Side-chain substitutions in a minibinder against bacterial ribosomal protein bL17

A phenylalanine among lysines and arginines marks the binding site on bL17, a protein of the bacterial large ribosomal subunit. The site is mostly helical and basic, with a stretch of small and nonpolar residues. Every structure and outcome described here was computed, with no measured affinity behind it.

Target sequence: MRHNKKKITLGREKKPREAMFRNLAQSLILHGNIRTTQAKAKALRGVIEPLITIAKKADGLTARRQIQAVLYTDEAINKLVKEVGSKYKDRQGGYTRVIKLPPRKNDGALMARIELV

Starting binder sequence: DDEDEMSPSFYAKLMKDSEALFQEALEDDDDDGLDEDDIEDIYFAMRMMSNVIRAGLLEALAAAQ

Modelled complex:
């Protein structure tokens, strides 16, 4: 066994993980539900619910700038701001639901569906 | 009633609510244990959102001067 001599920042790249969460958030907004692992679905609630709260505000320019910190397609940003924010205008939190699914066939991973309620 | 402004208190509450959801994800251990990769996913997402919300808080604080 050999130890590394070069600089190692992480055993797992942070950039793929960031892109993954950004993509999951966009897919949830665009499709209304997605399937992923239970852990990612639970984490995604903490990502998506603050974005919906921001999208509900009347200051569309400021809200849009902050949403762009996470979402990167105009399609997803527009849907969040113009459609999703209005849908939950009278709701205080609880915009998502996580539903357990059967384990994934290949590796038995614990799966879930996260959906906008 | 009036629409909520994007004040420092708005972002402070948003931060607290976001952190509560991530804490729930870390402590929600129904039928499975979280492995190390799951825990790293949760902490990464928490840090990402903390940075986003903190930037908003700092902007709101600057505008309040």
């Amino acid at each position: 066994m050999r130890h590394n001599k070069k600089k190692i920042t992480l055993g797992r790249e942070k950039k793929p993980r960031e892109a993954m969460f950004r993509n999951l958030a966009q897919s949830l907004i665009l499709h209304g539900n997605i399937r992923t692992t239970q852990a990612k679905a639970k984490a995604l609630r903490g990502v998506i619910e603050p974005l919906i709260t921001i999208a509900k505000k009347a200051d569309g320019l400021t809200a849009r700038r902050q949403i762009q910190a996470v979402l990167y397609t105009d399609e997803a940003i527009n849907k969040l701001v113009k459609e999703v924010g209005s849908k939950y205008k009278d709701r205080q939190g609880g915009y998502t639901r996580v539903i357990k699914l059967p384990p994934r066939k290949n590796d038995g991973a614990l799966m879930a569906r996260i959906e906008l309620v | 009633d009036d629409e909520d402004e994007m004040s420092p208190s708005f972002y402070a509450k948003l931060m607290k609510d976001s952190e509560a959801l991530f804490q729930e994800a870390l402590e929600d251990d129904d039928d499975d244990g979280l492995d190390e990769d799951d825990i790293e996913d949760i902490y990464f997402a928490m840090r990402m959102m903390s940075n986003v919300i903190r930037a908003g808080l700092l902007e709101a604080l600057a505008a309040a001067q």

The 65-residue binder laid two helices against the site. Its first helix ran along target residues Lys42 to Lys57, and its second crossed target Arg17, Phe21 and Val47. Substitutions always refer to the binder, and each variant was compared with the parent, the best design up to that point.

Changing Glu5 to Pro and Asp35 to Ser left predicted binding about the same. Neither loop position held a steady contact with the target before or after, so the two acids appeared dispensable.

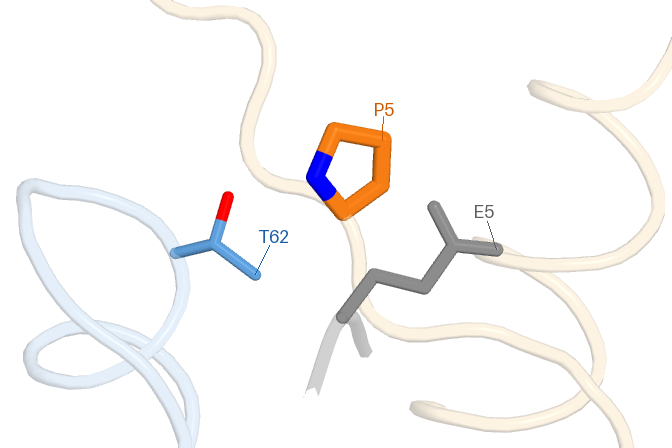
Glu5 to Pro near target Thr62, with the old binder laid onto the new pose, the old side chain gray, the new one orange and target residues blue. Only one of the repeated predictions is pictured each time, with dashes for its possible hydrogen bonds; the text counts only contacts that most of the models share.

Glu5 to Pro with Glu19 to Asn also gave a comparable predicted binder. Here the proline rested against target Lys57, without evident benefit, while position 19 in the first helix stayed out of the interface.

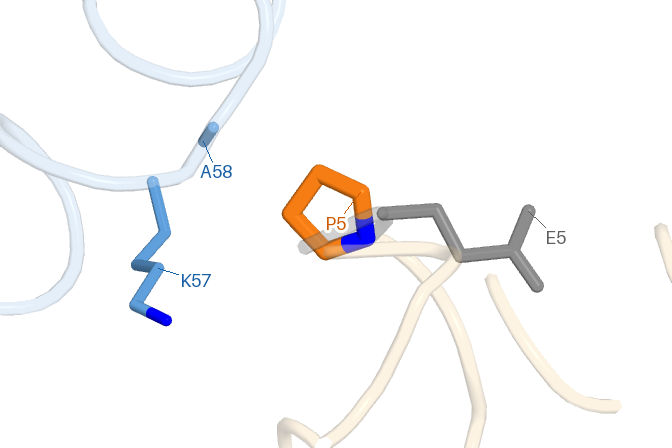
Glu5 to Pro, with target Lys57 and Ala58.

Substituting Glu24 to Asp and Asp32 to Glu made little predicted difference. The shorter acid at position 24 lost the salt bridge to target Arg45, and loop position 32 gave up a faint contact with target Leu110. That bridge seemed to contribute little, as is common for ion pairs exposed to water.

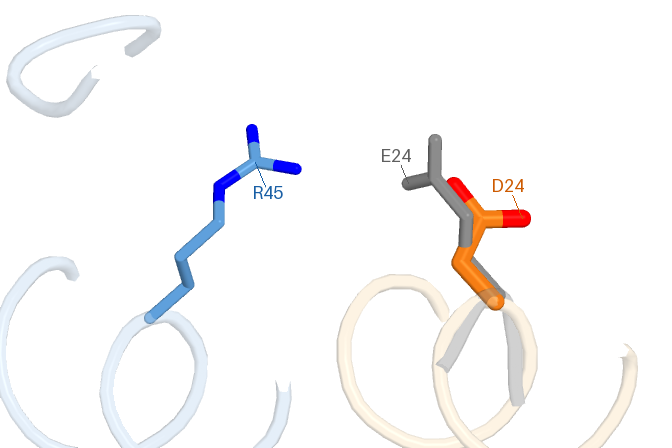
Glu24 to Asp, with target Arg45.

The variant carrying Asp37 to Lys, Phe44 to Leu and Met49 to Lys was a poorer predicted binder. In the second helix, Lys37 forfeited the salt bridge to target Arg17, and Leu44 kept target Arg17 and Glu18 but lost Lys14 and Phe21. Met49 had lain against target Val47 and Pro50, whereas lysine only grazed Gly46 and Val47. Adding positive charge beside a basic surface and on a nonpolar patch was plausibly costly, although the effects could not be separated.

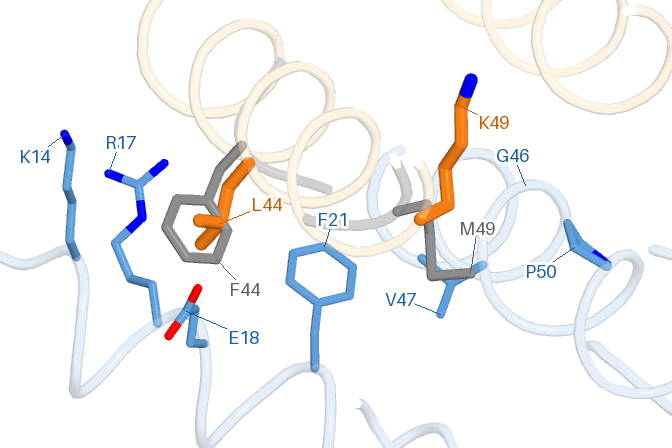
Phe44 to Leu and Met49 to Lys, with target residues including Arg17, Phe21, Val47 and Pro50.

Met6 to Leu, Leu21 to Asn and Ala45 to Gly together produced a much poorer predicted binder. Leu6 kept target Lys57 and Thr62 but lost Ala63. Asn21 retained only target Gly46, where leucine had also covered Arg45 and Glu49, and Gly45 scarcely reached target Phe21, on which the alanine had rested. Lost nonpolar surface and the tendency of glycine to loosen a helix may both have contributed.

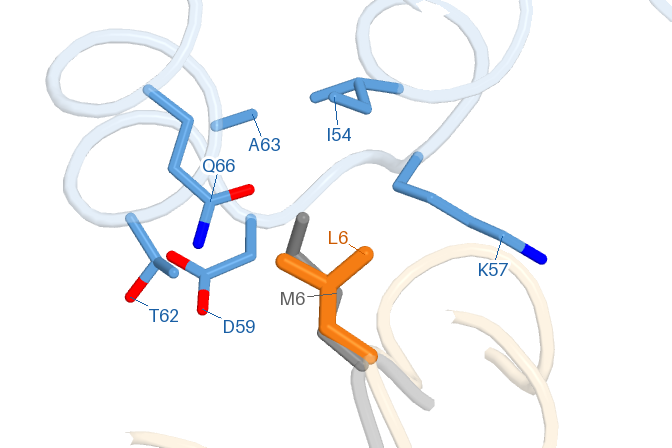
Met6 to Leu, with target residues including Lys57, Thr62 and Ala63.

With Leu21 to Val, Asp41 to Glu and Val52 to Ile, predicted binding was essentially unchanged. Val21 still met target Arg45 and Gly46, and Ile52 added target Val70 to its contact with Ala69. Glu41 stayed against target Phe21 and Lys40 but lacked the aspartate's salt bridges to Arg17 and Lys40. The bridges from binder Asp30 to target Lys100 and from binder Asp37 to target Arg17 also disappeared. Either these ion pairs were expendable or added nonpolar contact offset their loss.

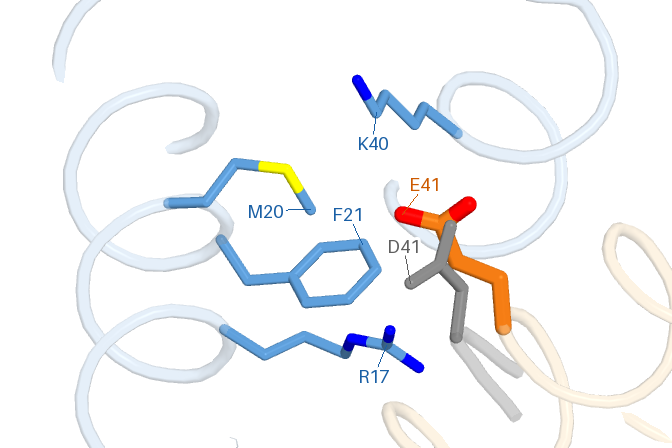
Asp41 to Glu, with target Arg17, Met20, Phe21 and Lys40.

Combining Ala25 to Glu with Ala45 to Phe gave a far poorer predicted binder. Glu25 lay against target Lys42, as the alanine had, without forming a salt bridge. Phe45 extended beyond target Phe21 to Ala43, Leu44 and Val47, while binder Phe44 lost target Arg17. The added contacts did not explain the decline, though a large ring may have crowded a space suited to a methyl group.

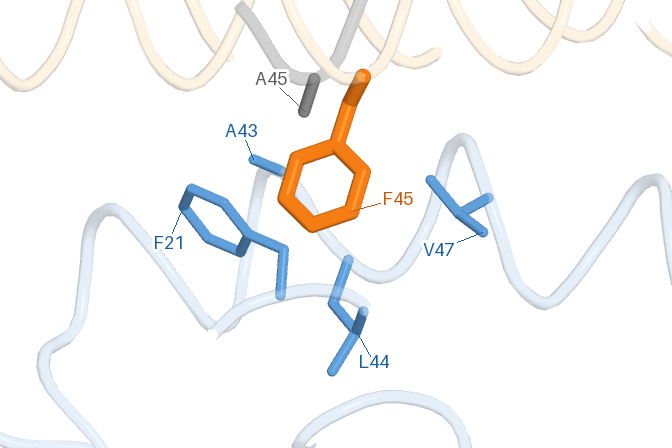
Ala45 to Phe, with target Phe21, Ala43, Leu44 and Val47.

Phe10 to Trp with Met48 to Lys yielded a poorer predicted binder. Trp10, in the first helix, kept target Thr53 and Lys57 and added Ile54. Lys48 traded the methionine's contact with target Val47 for a salt bridge to Glu18 and a hydrogen bond to the Ala69 backbone, but sat close to target Arg22. Repulsion there and the cost of shielding a charge from water may have outweighed the new bonds.

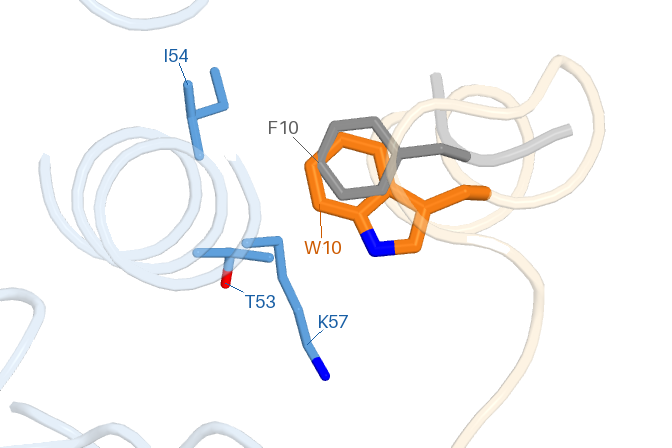
Phe10 to Trp, with target Thr53, Ile54 and Lys57.

A variant with Leu14 to Val, Leu21 to Trp and Phe22 to Asn was a much poorer predicted binder. Val14 held target Pro50 but fell short of Thr53 and Ile54, and Trp21 kept target Arg45 and Glu49 but left Gly46. Asn22 only brushed Gly46, where phenylalanine had covered both it and Ala43. Binder Ser18 also lost its hydrogen bond to the Gly46 backbone, suggesting a looser fit along the first helix.

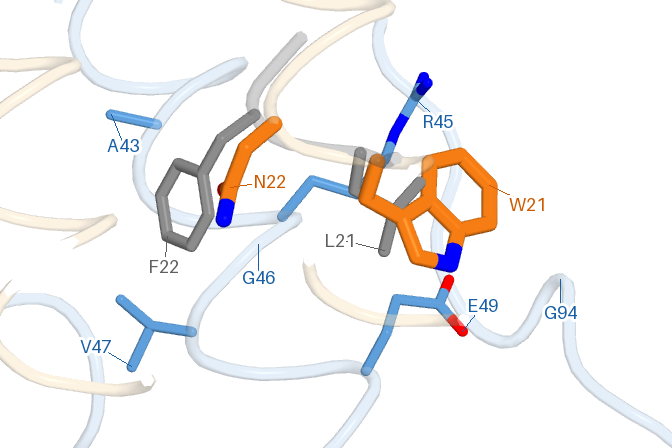
Leu21 to Trp and Phe22 to Asn, with target residues including Ala43, Arg45, Gly46 and Glu49.

Introducing Phe10 to Tyr, Asp31 to Gln and Phe44 to Lys resulted in a poorer predicted binder. Tyr10 preserved the ring's contacts and added a hydrogen bond to the backbone of target Thr53, while loop position 31 remained unengaged. Lys44 lost the phenylalanine's contacts except for a slight one with target Arg17, and binder Glu40 lost its salt bridge to that arginine. A positive charge probably suited this basic patch badly.

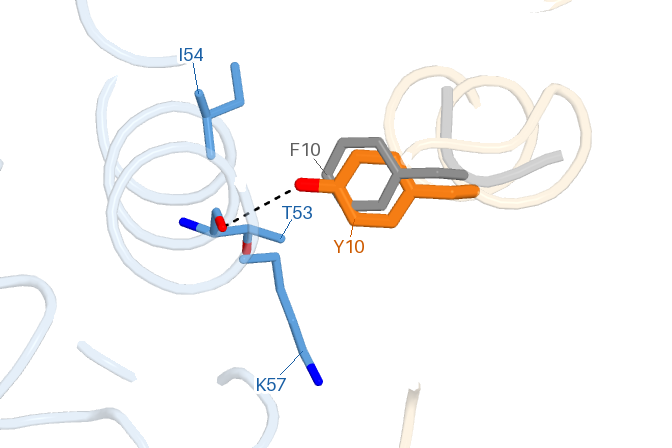
Phe10 to Tyr, with target Thr53, Ile54 and Lys57.

Asp35 to Ser, Phe44 to Ala and Gly56 to Leu made a better predicted binder, which became the parent. Ser35 made no steady contact, and Ala44 kept only target Arg17. Leu56 settled against target Gln66, which glycine had hardly reached. Binder Met48 gained target Glu18 and Arg22, and binder Met49 gained target Val70. Removing the ring may have let the second helix sit closer, and leucine may have stabilized that helix, but neither substitution was tested alone.

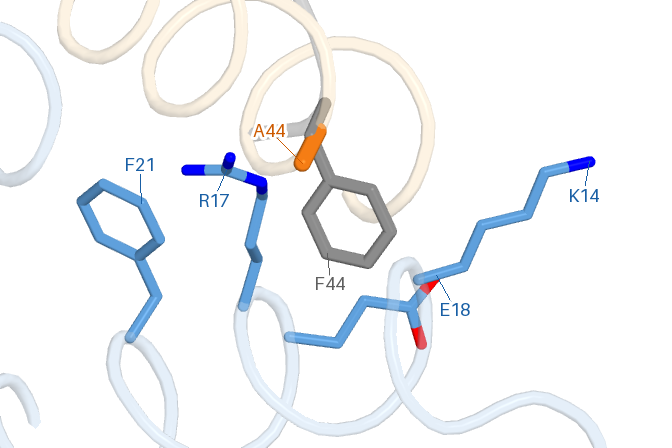
Phe44 to Ala, with target Lys14, Arg17, Glu18 and Phe21.

Against this parent, Phe10 to Tyr with Asp37 to Trp was a poorer predicted binder. Tyr10 met target Thr53 and Lys57 just as phenylalanine had, and Trp37 lay against target Arg17 in place of a salt bridge. Losing the acid may have mattered, but that bridge had been lost without penalty before, and every variant with a larger ring at position 10 fared worse.

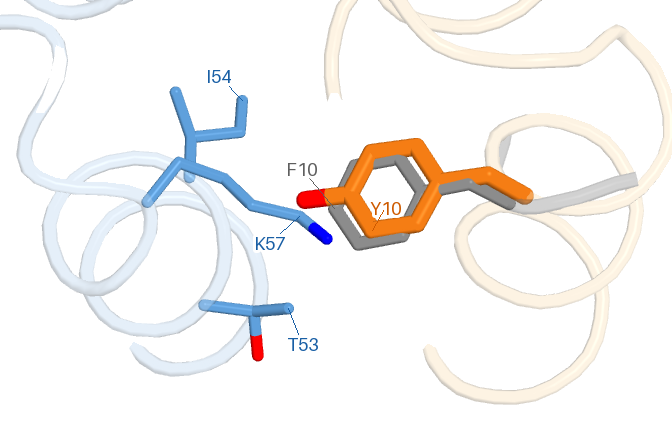
Phe10 to Tyr, with target Thr53, Ile54 and Lys57.

The pairing of Glu5 to Pro and Met6 to Lys gave a better predicted binder and was carried forward as the parent. Pro5 lay against target Lys57 and Ala58, where glutamate had only skimmed Lys57. Lys6 gave up the methionine's contact with Ala58, and binder Glu3 gained a salt bridge to target Lys57. Since Pro5 had appeared in neutral variants, the gain may have depended on Lys6 or the altered parent, perhaps through a rearranged N-terminal loop.

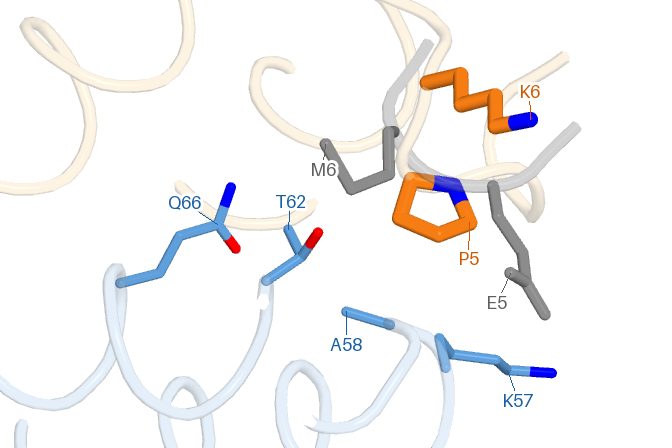
Glu5 to Pro and Met6 to Lys, with target Lys57, Ala58, Thr62 and Gln66.

Phe22 to Met, Glu24 to Asn and Glu59 to Ala gave neither a better nor a poorer predicted binder. Met22 still covered target Ala43 and Gly46, though no longer Val47, so a flexible nonpolar chain could apparently replace the ring. Positions 24 and 59 lost their salt bridges to target Arg45 and Arg65, respectively, at no evident cost.

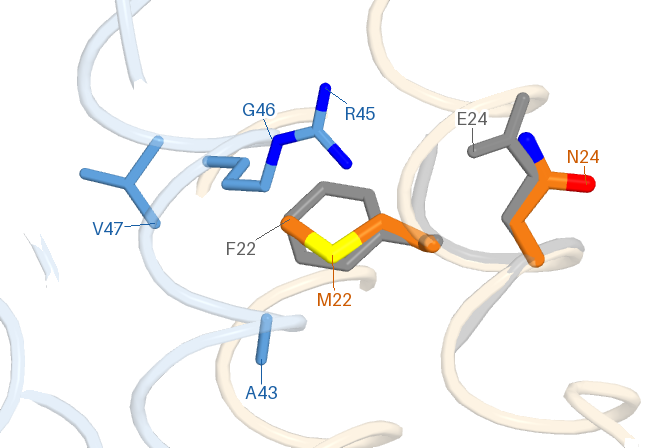
Phe22 to Met and Glu24 to Asn, with target Ala43, Arg45, Gly46 and Val47.

The combination of Phe22 to Gln, Ala25 to Asp and Asp41 to Glu was a far poorer predicted binder. It could not be placed reliably on the target, so its contacts were unknown. In the parent, Phe22 had covered target Ala43, Gly46 and Val47, Ala25 had met Lys42, and Asp41 had bridged Arg17 and Lys40. Because Glu41 had been tolerated earlier, the polar replacements in the first helix were the likelier cause.

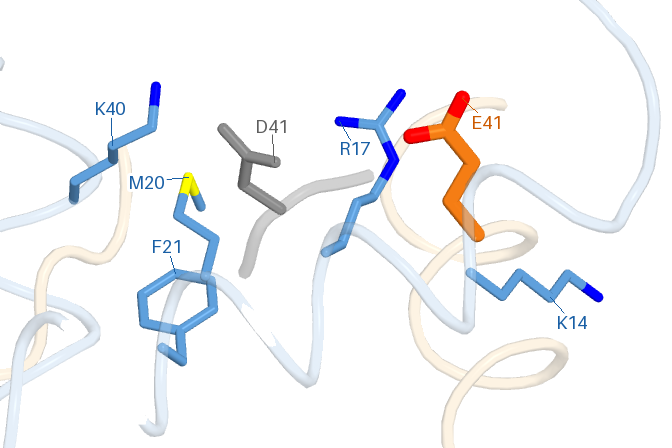
Asp41 to Glu, with the variant laid onto the earlier design's pose and target residues including Arg17, Phe21 and Lys40.

Glu3 to Tyr with Phe22 to Gln proved a poorer predicted binder. Tyr3 lost the salt bridge to target Lys57 and made only glancing contact. Gln22 kept target Ala43 and Gly46 and formed a hydrogen bond to the Ala43 backbone, but lost Val47. Methionine had lost Val47 without penalty, which pointed to the amide's polarity or the missing Glu3 bridge.

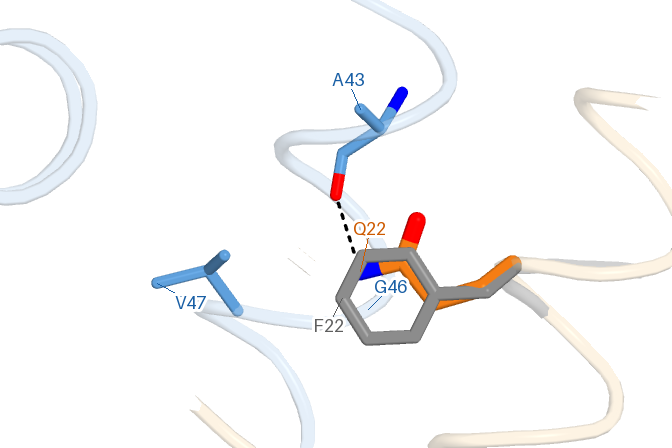
Phe22 to Gln, with target Ala43, Gly46 and Val47.

The best design overall carried Glu5 to Pro, Met6 to Lys, Asp35 to Ser, Phe44 to Ala and Gly56 to Leu. It was a far better predicted binder than the starting design, with a confidently modelled interface.

Final binder sequence: DDEDPKSPSFYAKLMKDSEALFQEALEDDDDDGLSEDDIEDIYAAMRMMSNVIRALLLEALAAAQ

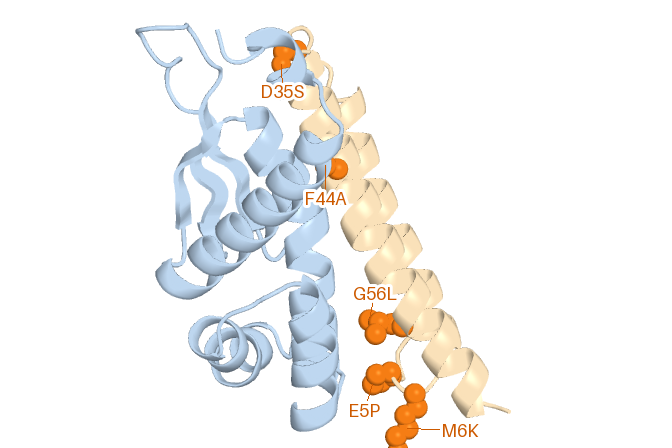
The whole final complex, with the target pale blue, the binder pale orange and side chains that differ from the start as orange spheres.

The predictions favored nonpolar coverage of the target from Ala43 to Ile54, supplied by binder Phe10, Leu14, an aliphatic residue at 21, Phe or Met at 22, and Met48 and Met49. They favored alanine at binder positions 25, 44 and 45, facing target Lys42, Arg17 and Phe21, respectively, and Leu56 against target Gln66. Binder Asp37, Glu40 and Asp41 matched the charge around target Arg17, and Glu3 and Pro5 met target Lys57, whereas the salt bridges from positions 24 and 59 appeared optional.

Because substitutions came in groups, the features to avoid remain inferences. The predictions disfavored lysine at binder positions 37, 44, 48 and 49, amides at 21 and 22, acids at 25, larger rings at 10, and either glycine or phenylalanine at 45. On this basic target they favored a close nonpolar fit bordered by acids over a simple gain in contacts or hydrogen bonds.